# Designing an antibody Fv against acetyl-CoA synthetase

The target is acetyl-CoA synthetase, possibly a single domain of it: MRPGTVISLVLKPRTDDKRWTAARSSAPVFVLMSGWRVDADGTAHASLRCAGTRGGSAKVTASAKAPDVAGAARVAFTLDIKVVPYPQEG

The starting Fv, with heavy and light chains each numbered sequentially: VH: QVQLVQSGAEVKKPGASVKVSCKASGYTFTDYAMHWVRQAPGQGLEWMGWIFPDDGDTNYTQMFQGRVTMTRDTSISTAYMEVSRLRSDDTAVYYCARDTGEFIAGYSFDVWGKGTTVTVSS VL: QSALTQPPSASGSPGQSVTISCTGTSSDGGRLVNVSWYQQHPGKAPKLMIYEVSKRPSGVPDRFSGSKSGNTASLTVSGLQAEDEADYYCSSLNEETLLVFGGGTKLTVL

Computed backbone of the complex, before any changes:
Amino acid sequence: MRPGTVISLVLKPRTDDKRWTAARSSAPVFVLMSGWRVDADGTAHASLRCAGTRGGSAKVTASAKAPDVAGAARVAFTLDIKVVPYPQEG
Amino acid sequence: QVQLVQSGAEVKKPGASVKVSCKASGYTFTDYAMHWVRQAPGQGLEWMGWIFPDDGDTNYTQMFQGRVTMTRDTSISTAYMEVSRLRSDDTAVYYCARDTGEFIAGYSFDVWGKGTTVTVSS
Amino acid sequence: QSALTQPPSASGSPGQSVTISCTGTSSDGGRLVNVSWYQQHPGKAPKLMIYEVSKRPSGVPDRFSGSKSGNTASLTVSGLQAEDEADYYCSSLNEETLLVFGGGTKLTVL
């Protein structure tokens, strides 16, 4: 991915009894996540903006858990993104 | 009434550990990341890291890698931050602070605890 | 040295405007991302005044404004009042430390 690239993340409703809860980027300076929402039908959405002049990597994760059940959510989606800088102009 | 209530002041010797608690109320604890920020006497703010209470995931600043552990207990809406191998320059006020982002970290802190003073002295 | 540089002090008289700068000094050319500003009175926890460069939380008066140009973010306090006397810290996402605060600016109301 190049700096300035925007990726639309769409996660289908889960087929089990769990529902998407939270999401994050491990390095938002390289991959900034915004607009995370879970629709009534269980579809999750976000925008991922790639940045960084020297390039870098981020891990985007999303967690899920069963509603109304005690216990921790667990990571159920992972996407590794490498932001590759534009070639330096001479 | 969103509140973060922190545990009381601690006095420790060098080499010891300290564990500070931060109890959340007035919002859904698992929906927001919890950050820890410290402030040495007469100094500025220093970000230490965050925990996401939903799944217990953590992210620490490099200076604290290997010395800090952030945990939580979702049954009592409480976050914890522990610093090991304390030095005199770890003397500071330690704050917990809630991230502004629901379900996603925004890295802005809209609710702060009152702080926990940790004094490390021989 | 912090990766974000703020002037150590600023001052103004009641009713005037004061601008506090926050300049990136990191190895990536000082890029600022998701700048926030915090006000801290003595003995108190910080209070969020501005986030995402220019957004105000509910309850923060509109005489506090934020902006960014290049590698410098600014907090402007207009209509200066005595209670504005405090320390002010900027923050930004950072490639090396994930998040960093500036060194702080002590604002004095004359």
């Amino acid at each position: 991915m190049r700096p300035g690239t925007v990726i639309s993340l769409v996660l289908k409703p889960r087929t089990d009894d769990k529902r998407w809860t939270a999401a994050r980027s491990s390095a938002p300076v390289f991959v900034l996540m915004s607009g995370w929402r879970v629709d009534a039908d269980g579809t999750a959405h976000a925008s991922l903006r790639c940045a960084g002049t020297r390039g870098g990597s981020a891990k985007v994760t999303a967690s899920a858990k069963a509603p109304d059940v005690a216990g921790a959510a667990r990571v159920a989606f992972t996407l590794d993104i490498k932001v590759v800088p534009y070639p330096q102009e001479g | 009434q969103v509140q973060l209530v922190q545990s009381g002041a601690e006095v420790k010797k060098p080499g010891a550990s300290v564990k500070v608690s931060c109890k959340a109320s007035g919002y859904t604890f698992t929906d927001y990341a919890m950050h820890w920020v410290r402030q040495a006497p007469g100094q500025g703010l220093e970000w230490m890291g965050w925990i996401f209470p939903d799944d217990g995931d953590t992210n620490y600043t490099q200076m604290f890698q290997g010395r800090v552990t952030m945990t939580r207990d979702t049954s009592i809406s409480t976050a914890y931050m522990e610093v090991s191998r304390l030095r005199s320059d770890d003397t500071a006020v330690y704050y917990c602070a809630r991230d502004t982002g629901e379900f996603i970290a925004g890295y802005s802190f809209d609710v702060w605890g009152k702080g926990t003073t940790v004094t490390v002295s021989s | 040295q912090s990766a974000l540089t703020q002037p150590p002090s600023a001052s103004g008289s009641p009713g005037q405007s004061v601008t506090i700068s926050c300049t990136g000094t990191s190895s990536d050319g000082g890029r600022l991302v998701n700048v926030s500003w915090y006000q801290q009175h003595p003995g108190k926890a910080p209070k969020l005044m501005i986030y995402e460069v220019s957004k105000r939380p509910s309850g923060v008066p509109d005489r506090f404004s934020g902006s960014k140009s290049g590698n410098t973010a600014s907090l402007t306090v207009s209509g200066l009042q005595a209670e504005d006397e405090a320390d002010y810290y900027c923050s930004s996402l950072n490639e090396e430390t994930l998040l960093v605060f500036g060194g702080g600016t002590k604002l004095t109301v004359l």

All structures and effects described here are predictions from a model, and none has been checked by experiment.

## The heavy-chain loops and CDR-L1

The first variant is heavy Y107->F, at a CDR-H3 tyrosine that rests against target P28. The modelled interface is essentially unchanged, so the starting design remains the parent sequence, the best so far on which each variant is built. Phenylalanine meets the same proline, which suggests that the ring makes this contact and the hydroxyl adds little.

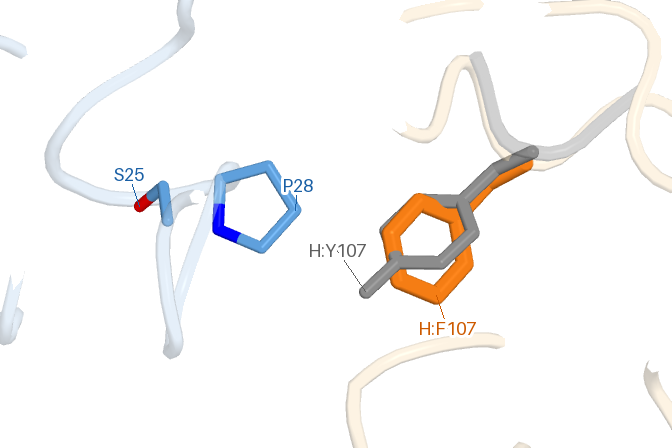
Heavy Y107->F is shown beside target S25 and P28, with the old side chain in gray, the new one in orange and target residues in blue. These views use one predicted model apiece and draw its polar contacts as dashes; the text counts only contacts that most of the models share.

Next comes heavy F52->D / light S27->Y. Heavy F52, in CDR-H2, lies against target A22 and R24, while light S27, in CDR-L1, only grazes target R54. The pair is disfavored by the calculation and is dropped. The model cannot place this variant reliably on the target, so there are no new contacts to interpret. Losing the aromatic packing is a plausible cause, but the light-chain mutation could also contribute.

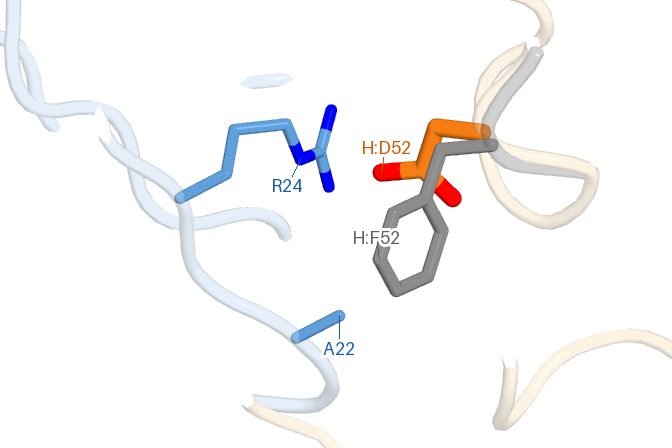
Heavy F52->D is laid onto the parent's pose, next to target A22 and R24.

Heavy F103->N / light R31->D alters CDR-H3 and CDR-L1. Heavy F103 contacts target T21, A22 and W36 and shares a backbone hydrogen bond with target A23. Light R31 hydrogen-bonds to the backbone of target V29. This variant is predicted to bind far better and becomes the parent sequence.

In the new model the Fv shifts. Heavy N103 keeps the contact with target A22 and the backbone bond, and light D31 settles against target T53. Heavy I104 now reaches target S34, and light V33 meets target V29 and A51. In exchange, heavy W50 leaves target R24 and heavy D54 leaves target A73. The smaller side chains may let the Fv sit more snugly, although neither mutation can be credited alone.

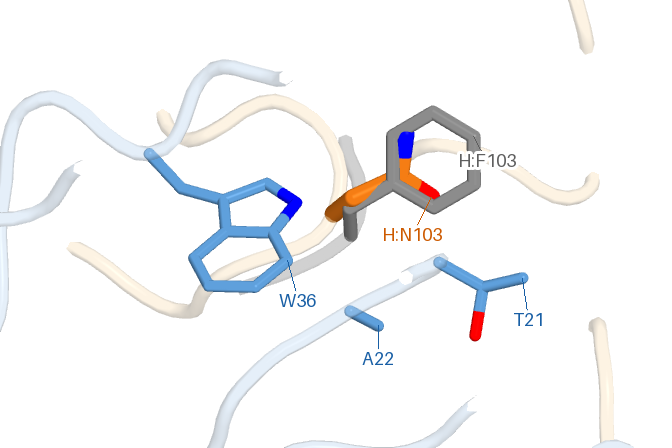
Heavy F103->N is shown with target T21, A22 and W36.

Heavy G101->E puts a side chain on a CDR-H3 glycine that has no lasting contact with the target. The modelled interface improves, and the mutation joins the parent sequence. The glutamate lies against target S34 and hydrogen-bonds to the backbone of target G35. A carboxylate is a good acceptor for a backbone NH, so the gain probably comes from an idle position engaging a polar group within its reach.

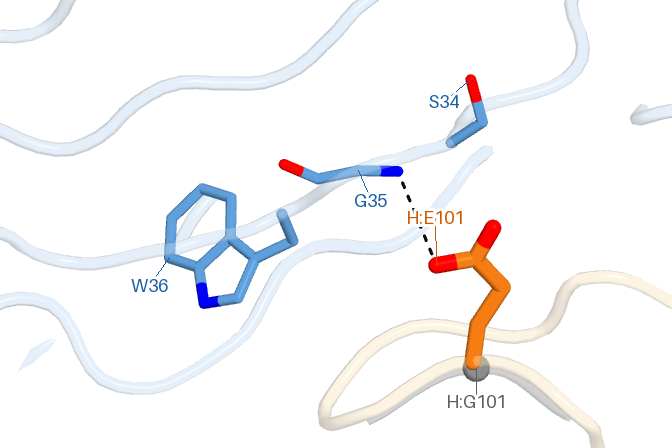
Heavy G101->E appears alongside target S34, G35 and W36.

## The target surface from V29 to W36

In light N34->K / light E95->Y, the original CDR-L1 asparagine touches target L32, and the CDR-L3 glutamate touches target F30. The calculation strongly disfavors the combination, and the parent sequence stands. Light K34 still meets target L32, while light Y95 spreads over target V29, F30, G52 and R54 and hydrogen-bonds to the backbone of target T53. These broader contacts do not explain the result. Possible costs are a positive charge placed against a leucine and the loss of an acid near target R54.

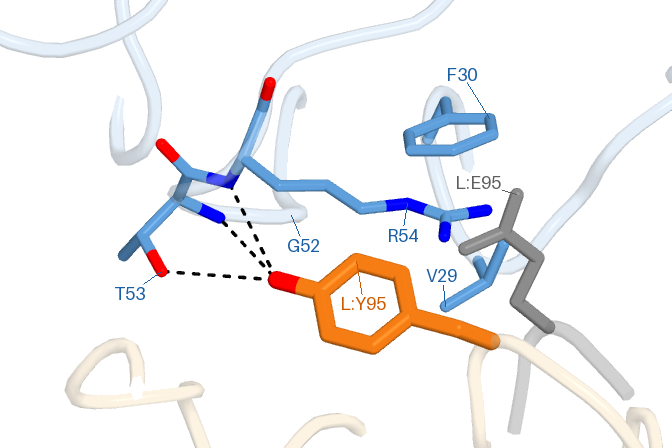
Light E95->Y is shown among target V29, F30, G52, T53 and R54.

Light E95->W changes only the glutamate that leans on target F30. This mutation is expected to hurt and is not kept. The tryptophan contacts target V29 instead of F30. Although both neighbors are hydrophobic, a large rigid ring may fit less well than a flexible glutamate, or the negative charge may itself be useful.

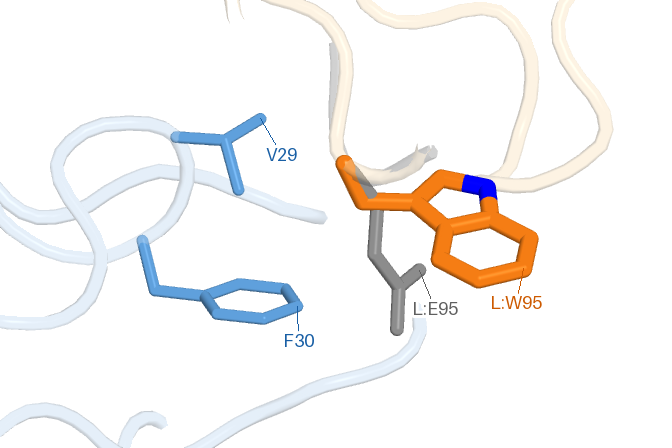
Light E95->W is drawn with target V29 and F30.

The next variant is heavy I104->E / light G29->Y. Heavy I104 nestles among target A23, M33, S34 and W36, whereas light G29 just brushes target T53. Predicted binding is far worse, and both mutations are discarded.

Light Y29 remains at the fringe. Heavy E104 touches target S34 and W36 and hydrogen-bonds to the backbone of target G35 and W36. The pose shifts, restoring some CDR-H2 contacts, but heavy E101 loses target S34 and G35, and light V33 loses target A51. One reading is that the two glutamates repel each other and compete for the same stretch of backbone, though the tyrosine's share is unknown.

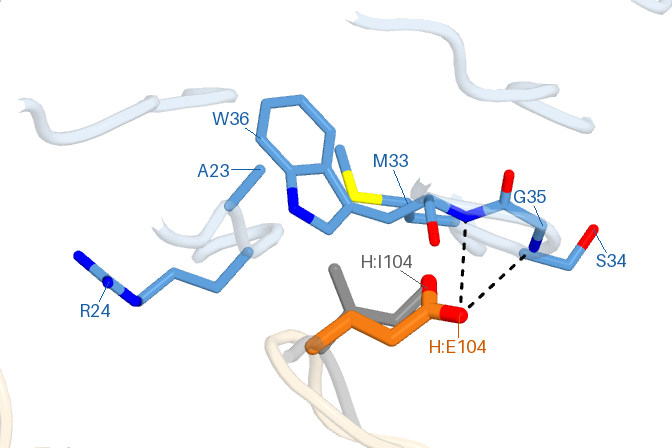
Heavy I104->E is shown with target A23, R24 and M33 through W36.

## CDR-H2 and target R24

Heavy D55->F / light D28->Y replaces two aspartates with aromatics. Heavy D55 forms a salt bridge with target R24, and light D28 has only a glancing contact with target R54. The calculation shows no clear preference, so the parent sequence is retained. Heavy F55 rests on target A72 and A73, and light Y28 stays peripheral. Meanwhile heavy D54 takes up a salt bridge to target R24, and heavy N103 reaches target W36. A neighboring acid appears to cover for the missing one, so this tie does not show that the charge pairing is dispensable.

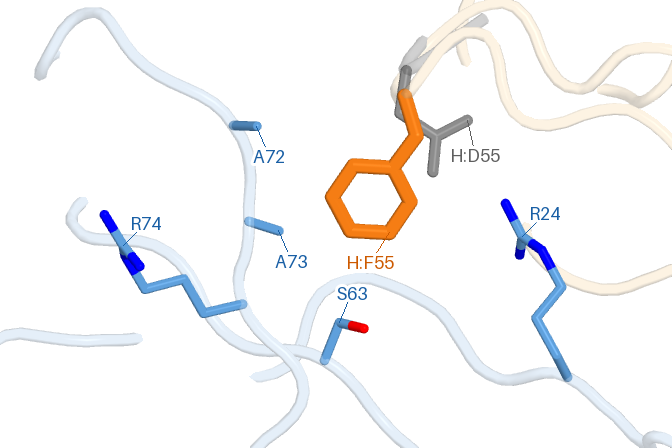
Heavy D55->F is shown near target R24, S63, A72, A73 and R74.

## CDR-L3 and the patch around target P28

Light L93->G removes a side chain that sits against target P28, V29 and L32. The modelled interface deteriorates sharply, and the leucine stays. Glycine manages only a faint contact with target V29. Because this mutation is made alone, the loss belongs to this position. It most likely reflects an uncovered hydrophobic patch, perhaps along with a more flexible loop.

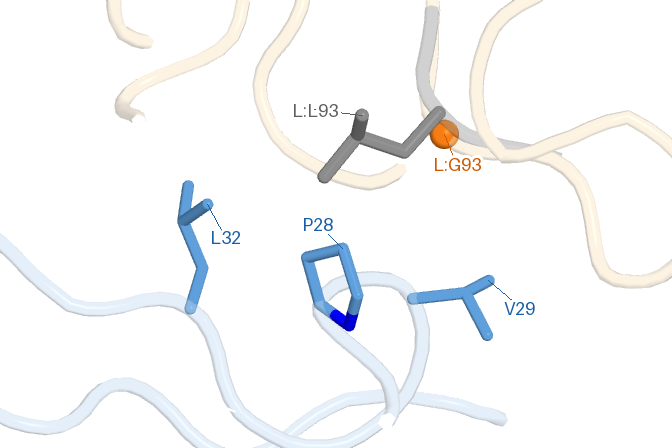
Light L93->G is drawn opposite target P28, V29 and L32.

In the same loop, light E95->A / light L98->E changes residues that contact target F30 and P28, respectively. Together they are expected to hurt badly, and neither is carried forward. Light A95 hardly reaches target V29, light E98 makes no stable contact, and light L93 loses target L32. The loop seems to loosen its hold, as might follow from shortening one side chain and putting a charge beside a nonpolar proline.

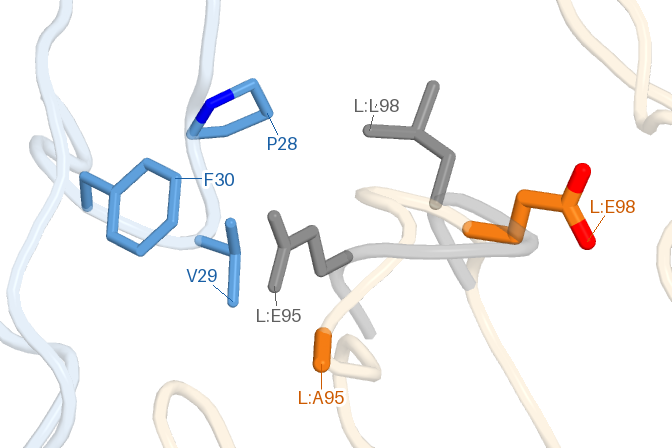
Light E95->A / light L98->E is shown with target P28, V29 and F30.

## CDR-H3 between target A23 and W36

Heavy I104->T / heavy A105->F changes adjacent residues. The isoleucine contacts target A23, M33, S34 and W36, and the alanine skims target L32 and M33. The calculation favors this variant, which becomes the parent sequence.

Heavy T104 stays against target W36 and hydrogen-bonds to the backbone of target A23. Heavy F105 lies against target R24, while heavy F52 trades that arginine for target A22. Threonine keeps a branched shape while adding a hydroxyl, and aromatic rings often pair well with arginine. Either feature, or both, could account for the gain.

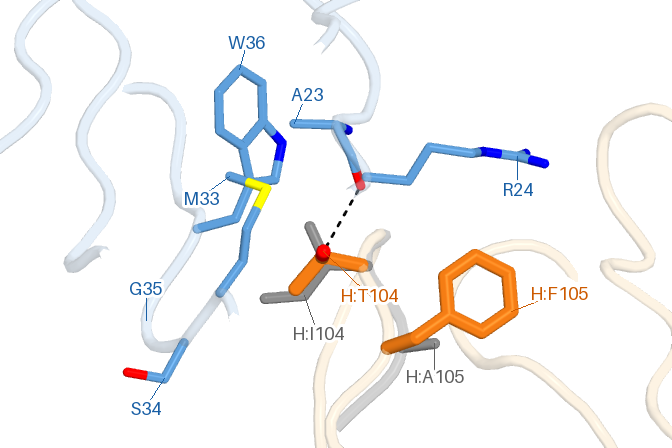
Heavy I104->T / heavy A105->F appears with target A23, R24 and M33 through W36.

## The light-chain loops

In light N94->E / light L98->P, the asparagine being replaced grazes target V29, and the leucine rests on target P28. Predicted binding is about the same, and the parent sequence is unchanged. Light E94 is as marginal as the asparagine, and light P98 keeps the contact with target P28. Set beside the earlier glutamate at light 98, this suggests that nonpolar character matters more there than exact shape.

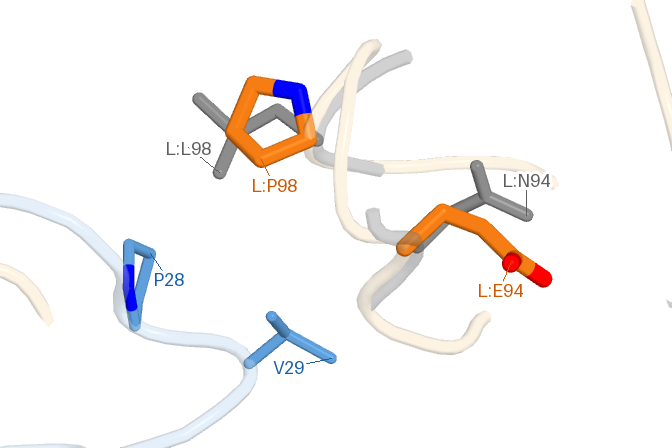
Light N94->E / light L98->P is shown beside target P28 and V29.

Light E52->S / light N94->E pairs the same asparagine mutation with one in CDR-L2, where light E52 only just reaches target S34. The calculation is indifferent, and the variant is set aside. Light S52 has no steady partner, and light E94 still brushes target V29. Light E95, which in the current parent also contacts target V29, loses that contact at no evident net cost.

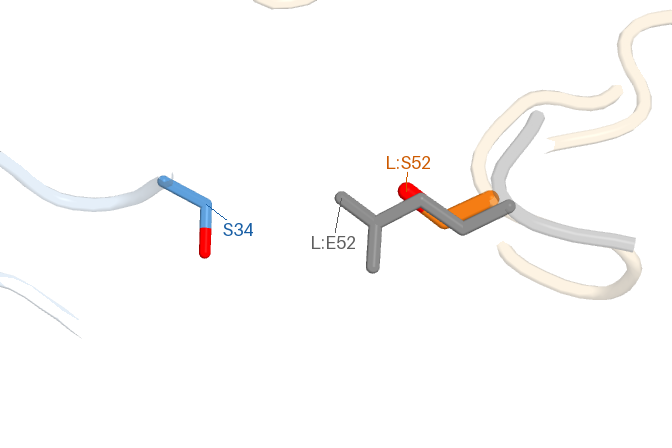
Light E52->S is drawn with target S34.

Light V53->D / light N94->E combines a CDR-L2 position that has no persistent target contact with the asparagine at the edge of target V29. The modelled interface neither improves nor deteriorates appreciably, so the parent sequence stays. Light D53 finds no partner, and light E94 again only skims the target. These added charges probably lie too far out to matter.

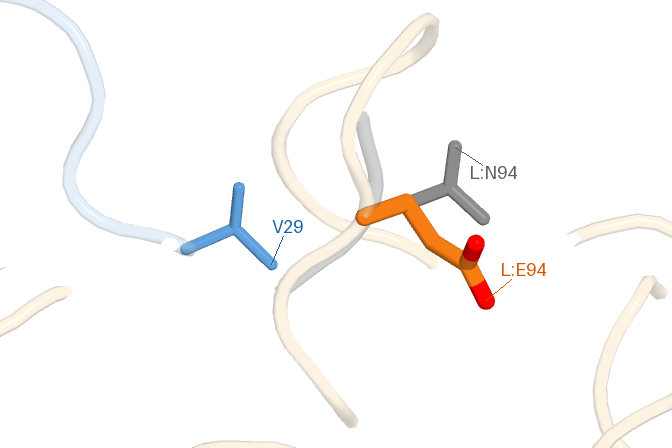
Light N94->E is shown next to target V29.

The variant light D31->G / light L93->M involves CDR-L1 and CDR-L3. In the current parent, light D31 lies against target T53 and hydrogen-bonds to its side chain and backbone, while light L93 covers target P28, V29 and L32. The variant is predicted to bind worse and is dropped. Glycine lets go of target T53, and methionine retains only target P28. Both losses are plausible causes. Methionine is hydrophobic, but its unbranched chain may not fill the space as leucine does.

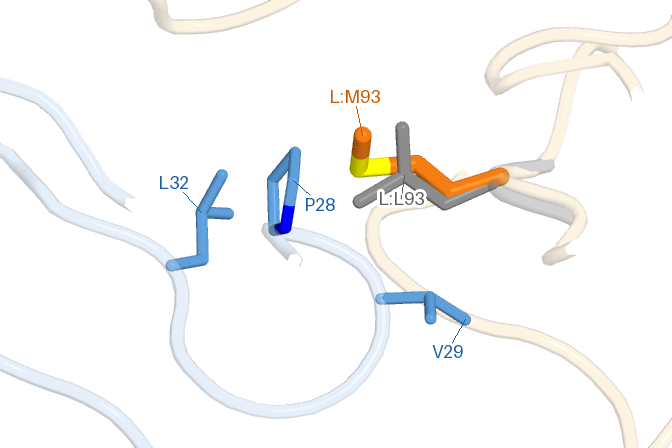
Light L93->M is shown facing target P28, V29 and L32.

## CDR-H3 along the target strand at A22

Heavy N103->F / heavy T104->G restores the starting phenylalanine and removes the neighboring side chain. Both parent residues hydrogen-bond to the backbone of target A23, with heavy N103 also touching target A22 and heavy T104 touching target W36. The pair is heavily disfavored by the calculation and is not adopted. Heavy F103 contacts only target W36, and heavy G104 has no stable contact, so the bonds to target A23 are gone. Heavy F52 also loses target A22, and light L93 loses target L32. Releasing CDR-H3 from this strand may unsettle the wider interface.

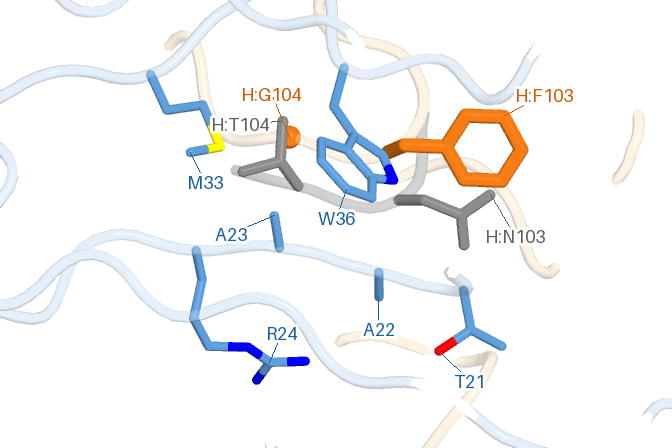
Heavy N103->F / heavy T104->G is shown with target T21 through R24, M33 and W36.

Heavy N103->F / heavy G106->N again replaces the asparagine at target A22 and A23, this time along with a glycine that scarcely meets target L32. The modelled interface deteriorates greatly, leaving the parent sequence in place. Heavy F103 keeps target A22 and the backbone bond and adds target W36, heavy N106 stays marginal, and light E95 loses target V29. Such small changes do not explain so large an effect. Phenylalanine at heavy 103 is on the disfavored side of every comparison that changes it, which casts suspicion on its bulk, but it is never changed alone.

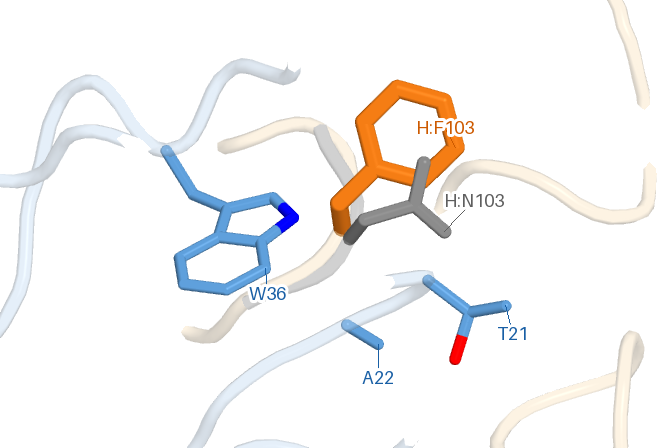
Heavy N103->F is drawn with target T21, A22 and W36.

## The whole interface

The best design overall carries heavy G101->E / heavy F103->N / heavy I104->T / heavy A105->F / light R31->D. It is predicted to bind far better than the starting Fv, and its interface is modelled with confidence.

Its sequence is: VH: QVQLVQSGAEVKKPGASVKVSCKASGYTFTDYAMHWVRQAPGQGLEWMGWIFPDDGDTNYTQMFQGRVTMTRDTSISTAYMEVSRLRSDDTAVYYCARDTEENTFGYSFDVWGKGTTVTVSS VL: QSALTQPPSASGSPGQSVTISCTGTSSDGGDLVNVSWYQQHPGKAPKLMIYEVSKRPSGVPDRFSGSKSGNTASLTVSGLQAEDEADYYCSSLNEETLLVFGGGTKLTVL

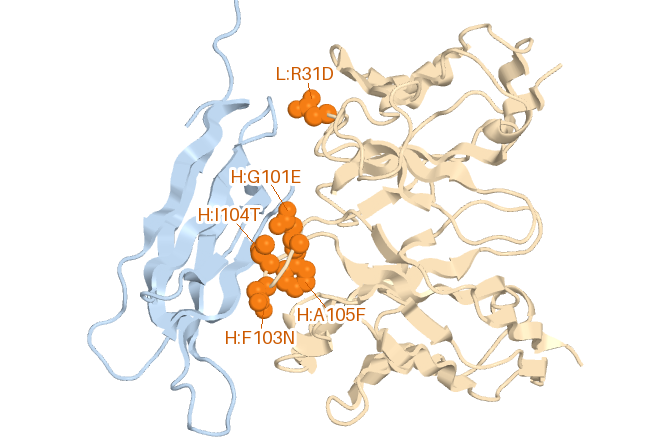
The final complex is shown with the target in pale blue, the binder in pale orange and the side chains that differ from the start as orange spheres.

On the heavy chain, the predictions favor a CDR-H3 that hydrogen-bonds to the target's backbone. Glutamate at heavy 101 reaches target G35 and is the only gain traced to a single mutation. Compact polar residues at heavy 103 and 104 lie along target A23, and phenylalanine at heavy 105 meets target R24, though these preferences rest on paired mutations. Acids at heavy 55 and 57 pair with that arginine, and the ring of heavy F52 covers target A22.

On the light chain, they favor nonpolar cover for target P28, V29 and L32, most clearly leucine at light 93, supported by valine at light 33 and leucine or proline at light 98. Aspartate at light 31 suits target T53, asparagine at light 34 borders target L32, and glutamate remains preferred at light 95.

The calculations argue against glycine at light 93 and tryptophan at light 95. Less directly, they warn against phenylalanine at heavy 103, glutamate or glycine at heavy 104, lysine at light 34 and glutamate at light 98. The mutations tried at light 52, 53 and 94, at or beyond the rim of the interface, are expected to make little difference.